Designing a nanobody against a DUF5678 domain-containing protein

The nanobody covers a surface where beta strands, a partly hydrophobic helix face and neighbouring loops come together on its target, a DUF5678 domain-containing protein from the TACK group. All structures and effects on binding are computed predictions, not measurements.

Target sequence: MTLVVKKVDERKLREFKAEAIRRGLTLSQAIEEAMDLWLSSRLLLTEADANNEAYAREKERLLKEHRGMYAVFAHARLVGVYATLDEVIAALKGIRPKHAVVVKVGEDKGGELEWWGGSTFL

Starting nanobody: QVQLQESGGGLVQAGGSLRLSCAASGTYLIILTLGWYRQAPGKEREFVAAIDIYGDTNYADSVKGRFTISRDNAKNTVYLQMNSLKPEDTAVYYCAVSLSLSDRRGNFQYWGQGTQVTVSS

Backbone model:
């Protein structure tokens, strides 16, 4: 498929092409890597926020009923609560999400999840 | 706050072995993808290896057959066994984490402070 882009910053494009050469990539391969990075970063942030919010909604109940177990959140919902990480891995294989929140219930500080690249519960 | 602490670096003769480890602390999440990058003086940081929560691995061509990545999921800890070391492996090695199960390279969002590996000829 052919892509045509107009009004691109010439200095940025020149540096991008030079970097592709240094990495041994064609321009097409470098562009696809950049698209993957852009899509994954945005998609990941959105999914991470949704999954963290789902955990926040369920946290109080989980602490009362399932302390010491693993809770799995994906696609903005609680997927399940499991006694072992082997069970967690099996559940994740069954749905193959791009992102998940896996929490051992009762081990988070202050009831909030933080990630250095984006706190969801400030 | 999440902290990544690498250890196991040092000075070793060519042909020797080192085992790096990196533990994530200050987080209650089980990390889905863990990896290693390295940066030699004057060069860009480059991918070395990654392993996901399923145990699936990916290696840079320059290290295949010599390096082995492994992890302990419950401890959020990743290891890098480095065998048959060459002077070209001299670099600062950084562990890295990702929140995505589809990330392979360059999408790691948090990095450790690094550990120096020096391979003398």
């Amino acid at each position: 498929m052919t892509l045509v882009v107009k009004k691109v910053d010439e200095r940025k494009l020149r540096e991008f092409k030079a970097e592709a050469i240094r990495r041994g990539l064609t321009l097409s391969q470098a562009i696809e890597e950049a698209m993957d990075l852009w899509l994954s970063s945005r998609l990941l942030l959105t999914e991470a926020d949704a999954n963290n919010e789902a955990y926040a909604r369920e946290k109080e109940r989980l602490l009362k009923e399932h302390r010491g177990m693993y809770a799995v959140f994906a696609h903005a919902r609680l997927v399940g609560v499991y006694a072992t990480l082997d069970e967690v891995i099996a559940a994740l294989k069954g749905i193959r999400p791009k992102h998940a929140v896996v929490v051992k219930v009762g081990e988070d500080k202050g009831g909030e999840l933080e990630w250095w690249g984006g706190s969801t519960f400030l | 706050q999440v902290q990544l602490q690498e250890s196991g670096g040092g000075l070793v003769q060519a042909g020797g072995s080192l085992r790096l480890s990196c533990a994530a602390s200050g987080t209650y999440l089980i990390i889905l993808t863990l990896g290693w990058y390295r940066q030699a003086p004057g060069k860009e940081r480059e991918f070395v290896a990654a392993i996901d929560i399923y145990g699936d691995t990916n290696y840079a061509d320059s290290v295949k057959g010599r390096f082995t990545i492994s992890r302990d999921n419950a401890k959020n800890t990743v290891y890098l066994q480095m065998n048959s070391l060459k002077p070209e492996d001299t670099a600062v090695y950084y562990c890295a984490v990702s929140l995505s199960l589809s990330d392979r390279r360059g999408n790691f969002q948090y990095w450790g402070q690094g550990t120096q590996v020096t391979v003398s000829s």

Numbering runs sequentially along each chain and follows no antibody scheme. Substitutions are always in the binder, and each variant is built on, and compared with, the best design so far.

Y54E, in CDR2, greatly reduces predicted binding. The binder's Tyr54 lies against Ile89, Leu92 and Lys93 of the target helix and hydrogen bonds to the Leu92 backbone. With glutamate, no reliable pose emerges. A carboxylate probably suits this largely nonpolar patch poorly, despite the nearby lysine.

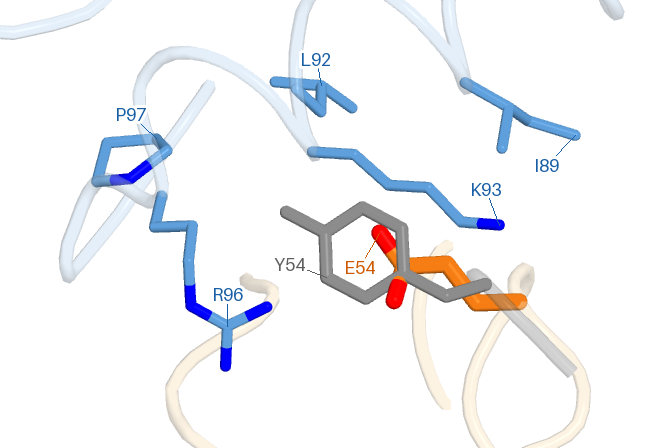
Y54E is shown with the old side chain gray, the new one orange, and target residues including Ile89, Leu92 and Lys93 blue. Throughout, dashed lines are the polar contacts of just the one model drawn; the text follows the consensus of the predictions, so the two can differ.

Combining Y28W in CDR1 with S100R, L101E and N107T in CDR3 reduces predicted binding. Originally, Tyr28 meets target Glu107 and Asp108, Ser100 meets target Leu44, Leu101 rests on target Pro97, and Asn107 grazes target Leu37. New charges beside nonpolar residues may be costly, but the variant's placement is uncertain and no substitution can be singled out.

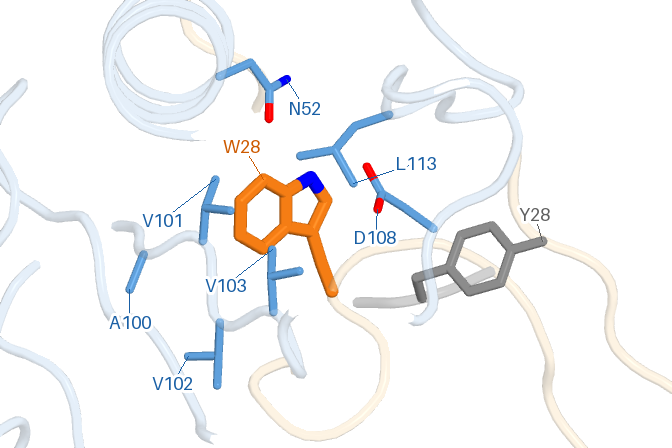
Y28W is overlaid on the earlier pose near target Val102, Val103 and Asp108.

With Y28G, predicted binding is improved. The tyrosine's packing on target Glu107 and Asp108 and its hydrogen bond to the Lys109 backbone give way to bonds from the glycine backbone to target Glu112 and the Lys104 backbone. The pose shifts: binder Thr27 bonds to target Glu112, Leu29 reaches target Val103, and Ile30 reaches target Tyr70. Removing the ring seems to let CDR1 settle along the strand. This becomes the best design so far.

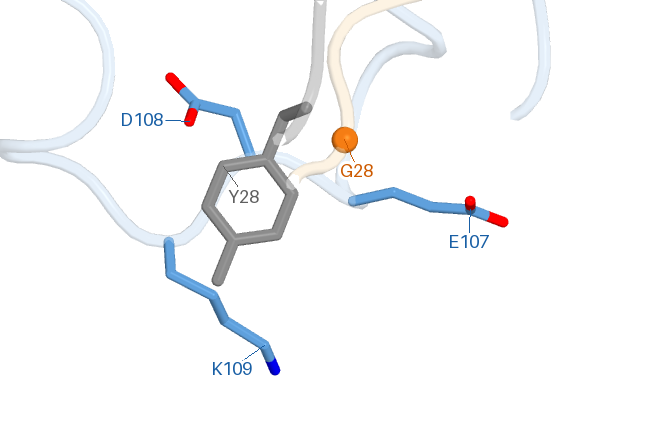
Y28G is shown beside target Glu107, Asp108 and Lys109.

G28S and L32F in CDR1, together with L99W and Y110G in CDR3, sharply reduce predicted binding. Gly28 lies close to the target backbone, while Leu32, Leu99 and Tyr110 touch target Ala100, Trp116 and Trp115, respectively. The variant cannot be placed with confidence. Crowding by larger side chains and loss of the Tyr110 ring are both plausible causes.

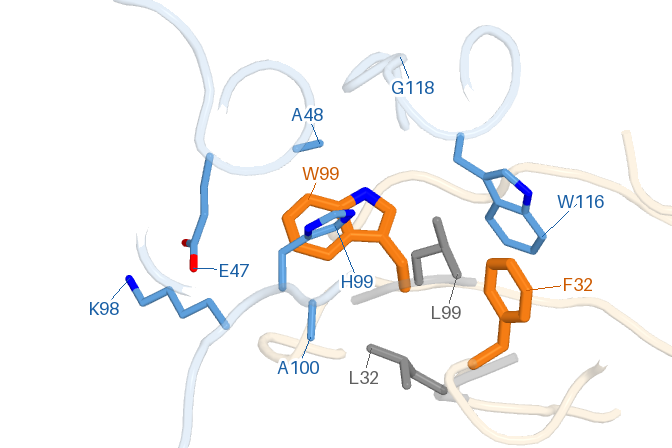
L99W and L32F are overlaid on the earlier pose near target His99, Ala100 and Trp116.

Predicted binding is also greatly reduced by I30S with Y54N. In CDR1, Ile30 nestles among target Tyr70, Leu85 and Val102 and pairs its backbone with that of Val102, while Tyr54 covers the target helix. Small polar replacements probably strip hydrophobic contact from both sites, and no dependable complex is predicted.

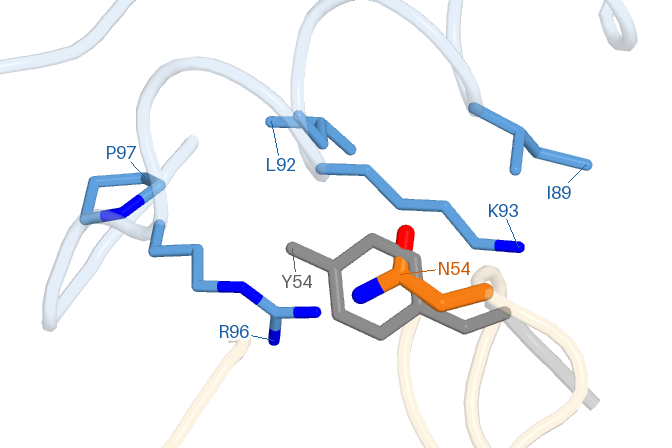
Y54N is shown beside target Ile89, Leu92 and Lys93.

L99R leaves predicted binding essentially unchanged. Arginine lies against target Trp116 as leucine does, and binder Leu29 adds contact with target Glu112. The long arginine side chain can presumably stand in for leucine against an indole ring. The substitution is not kept.

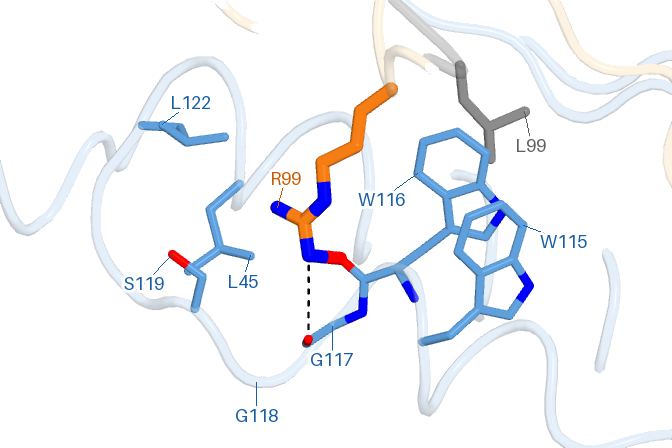
L99R is shown near target Trp115, Trp116 and Gly117.

The CDR1 pair G28F and L32Y strongly reduces predicted binding. Phe28 touches target Glu112 but lacks the glycine's backbone hydrogen bonds, and Tyr32 meets target Trp116 where leucine meets Ala100. In the shifted pose, binder Leu101 gains target His99, but the contacts that Y28G brought to Thr27, Leu29 and Ile30 disappear. Added bulk at either position may unseat the loop.

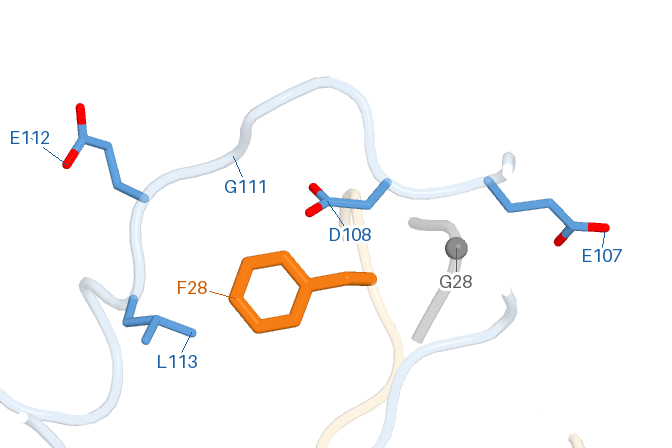
G28F is shown near target Glu107, Asp108 and Glu112.

With S102Q and Q109L in CDR3, predicted binding is about unchanged. Glancing contacts become fuller ones, with Gln102 against target Lys98 and Leu109 against target Trp116. Extra contact need not bring a net benefit, and neither substitution is retained.

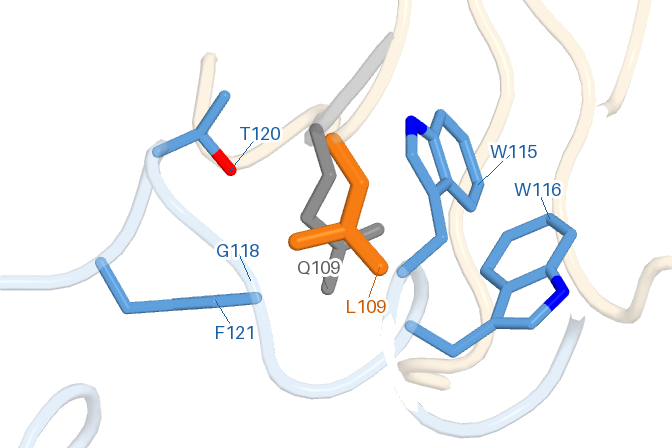
Q109L is shown near target Trp115, Trp116 and Phe121, with the old binder overlaid on the new pose.

A variant spanning all three CDRs, with T27N, I30W, D56W and Q109F, has greatly reduced predicted binding. Beforehand, Thr27 hydrogen bonds to target Glu112, Ile30 fills its hydrophobic site, Asp56 forms a salt bridge with target Arg96, and Gln109 skims target Trp116. Tryptophan may be too large at position 30, but without a trustworthy pose the causes remain open.

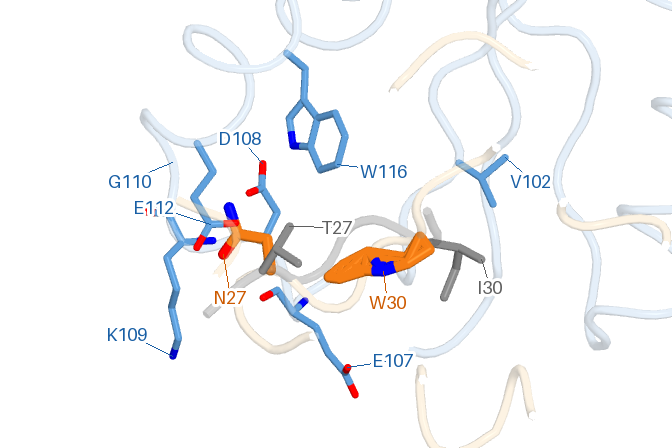
I30W and T27N are overlaid on the earlier pose near target Val102, Glu107 and Glu112.

Y54S alone reduces predicted binding severely. Serine only brushes target Ile89 and Lys93, losing the tyrosine's packing and its hydrogen bond to the Leu92 backbone. The pose moves, and target Leu92 exchanges binder Ile53 for Leu101 as a partner. Because serine is uncharged, this suggests that position 54 needs substantial nonpolar surface as well as neutrality.

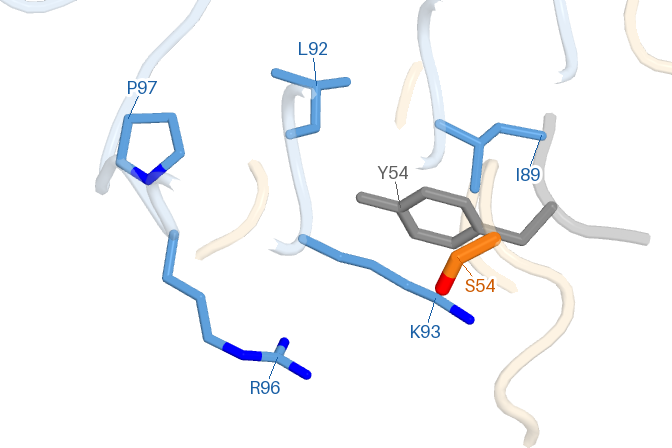
Y54S is shown beside target Ile89, Leu92 and Lys93.

Together, G26K, L29Y, Y54F and Q109D improve predicted binding. In CDR1, Leu29 touches target Val103 and Trp116, whereas Tyr29 spans target Tyr55, Val101 and Trp116. Phe54 gives up the hydroxyl's hydrogen bond but covers target Ile89, Leu92 and Lys93. Asp109 sits more fully against target Trp116 than glutamine does, while Lys26 finds no lasting partner in place of glycine's faint contact with target Glu112. Binder Val2 and Tyr110 also reach target Trp116, and Leu99 pairs backbones with target Ala100. Broader aromatic packing may explain the gain, though the credit cannot be divided. All four substitutions are carried forward.

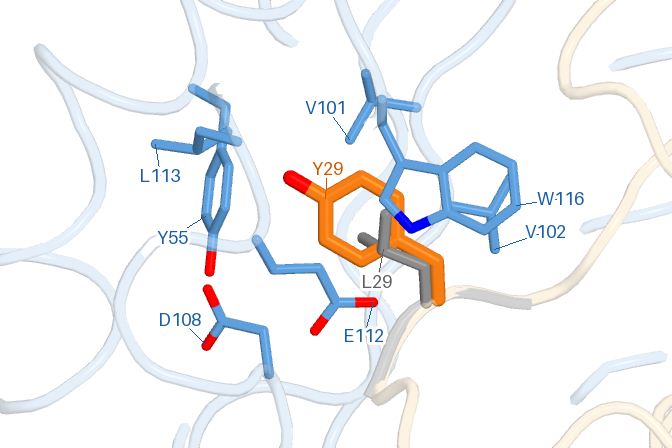
L29Y is shown among target Tyr55, Val101 and Trp116.

Predicted binding is reduced by F54M with D56N in CDR2. Methionine touches the same target helix residues as phenylalanine, and position 56 now has no stable contact with either side chain. Farther away, binder Val2 loses target Trp116, and Leu99 loses target His99 and its backbone bond to Ala100. A flexible side chain may brace the binder less well than a ring, though the pair does not isolate that effect.

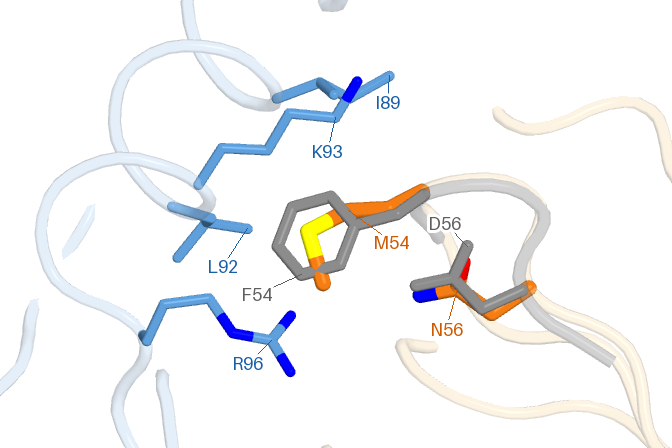
F54M and D56N are shown near target Ile89, Leu92, Lys93 and Arg96.

L32W greatly reduces predicted binding. Leu32 rests on target Ala100, and the tryptophan variant has no well-defined placement. A likely reason is that the space over this strand cannot hold an indole ring.

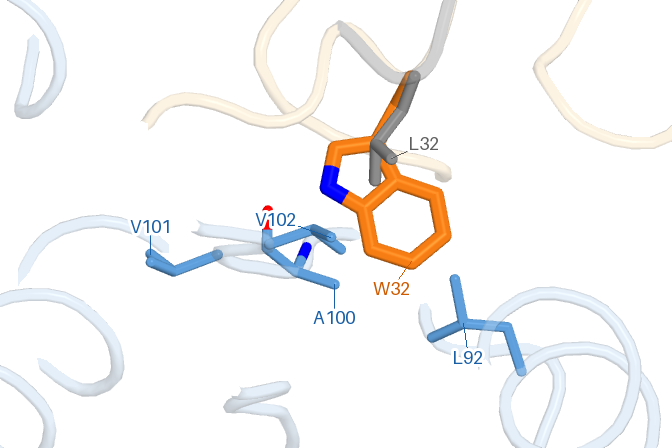
L32W is overlaid on the earlier pose near target Leu92, Ala100 and Val102.

For S102Y with R104Y in CDR3, predicted binding is improved. Ser102 only grazes target Lys98, but Tyr102 lies against target Arg96, and aromatic rings often pair well with arginine. Position 104 has no persistent target contact before or after, so contacts do not explain any part it plays. Binder Val2 adds a backbone hydrogen bond to target Glu114, and Leu99 adds packing against target Ala100. Both substitutions join the best design so far.

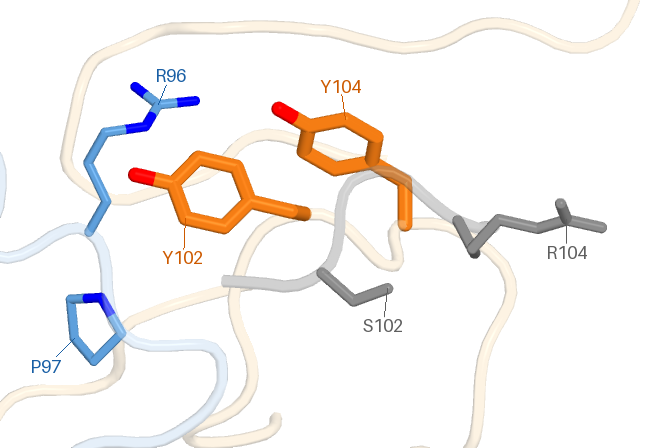
S102Y and R104Y are shown with target Arg96 and Pro97.

Y29H with L32V reduces predicted binding steeply. At this stage Tyr29 contacts target Tyr55, Val101, Val103, Glu114 and Trp116, and hydrogen bonds to the Glu114 backbone. Histidine is smaller and more polar, and valine may fall short of target Ala100. Either could loosen CDR1, although the variant's pose is too uncertain to tell.

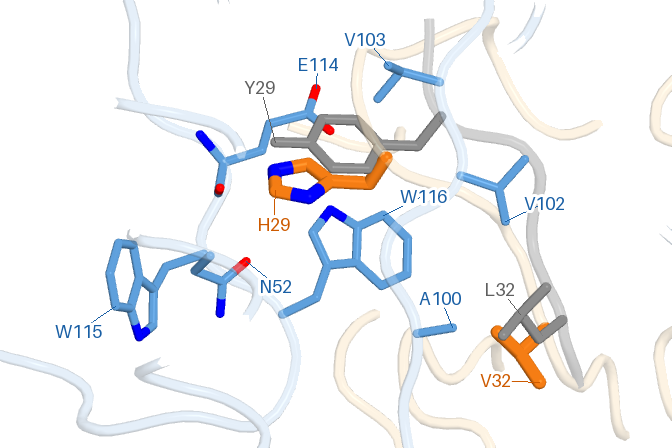
Y29H and L32V are overlaid on the earlier pose near target Ala100, Val103, Glu114 and Trp116.

With L32I, predicted binding is greatly reduced. Leucine's contact with target Ala100 gives way to a complex that cannot be modelled reliably. Isoleucine has the same size but branches closer to the backbone, so shape appears to matter here as well as volume.

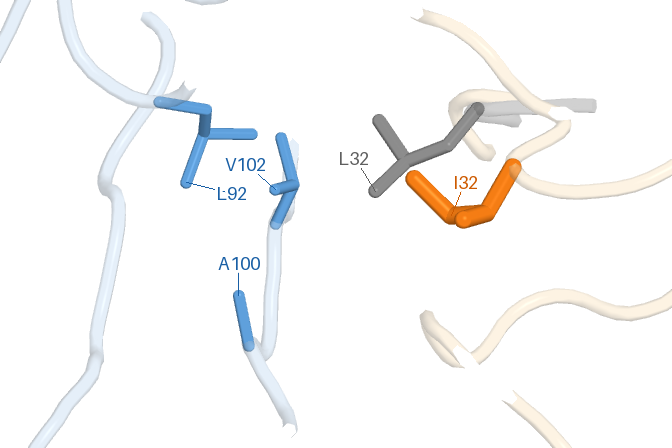
L32I is shown near target Leu92, Ala100 and Val102.

T27K with F54Y strongly reduces predicted binding. Thr27's hydrogen bond to target Glu114 is replaced by lysine packing against target Glu107. Tyr54 regains its bond to the target Leu92 backbone and touches Arg96 instead of Ile89. Binder Val2 and Tyr29 lose their bonds to target Glu114, and Tyr29 leaves target Tyr55, while new contacts form with target Asp108, Gly117 and Lys98. Since earlier designs accommodate Tyr54, disruption around target Glu114 is a plausible cause, but T27K is not tested alone.

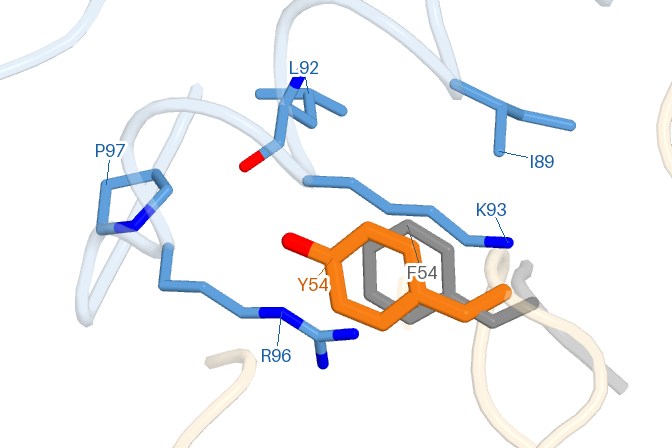
F54Y is shown beside target Ile89, Leu92, Lys93 and Arg96.

The overall best design carries G26K, Y28G, L29Y, Y54F, S102Y, R104Y and Q109D. Its predicted binding is greatly improved over the start, and its interface is modelled with confidence.

Final nanobody: QVQLQESGGGLVQAGGSLRLSCAASKTGYIILTLGWYRQAPGKEREFVAAIDIFGDTNYADSVKGRFTISRDNAKNTVYLQMNSLKPEDTAVYYCAVSLSLYDYRGNFDYWGQGTQVTVSS

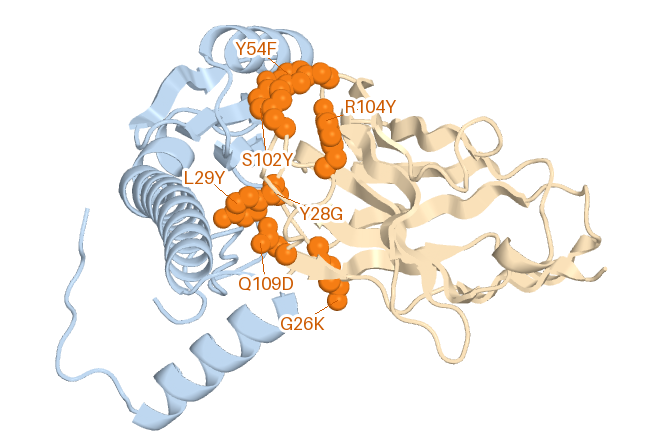
The whole final complex shows the target in pale blue and the binder in pale orange, with side chains that differ from the start as orange spheres.

The predictions favor a CDR1 that lies closely along the target strand. Gly28 allows backbone bonds to target Lys104 and Glu107, Thr27 offers a hydrogen bond to target Glu114, and Tyr29 spreads an aromatic ring between target Tyr55 and Trp116. Ile30 supplies hydrophobic packing around target Val102, and position 32 favors leucine over target Ala100. In CDR2, an aromatic residue at position 54, phenylalanine in the best design, covers the target helix beside Ile53. In CDR3, Leu99 and Leu101 pair backbones with the target and Tyr102 meets target Arg96, while Val97, Asp109 and Tyr110 join framework Val2 around target Trp116.

The predictions argue most directly against a small polar or acidic residue at binder position 54, a bulky ring at 28, and a larger or beta-branched replacement for Leu32. Replacing Thr27, Tyr29 or Ile30 also looks risky, though that evidence comes only from combined substitutions.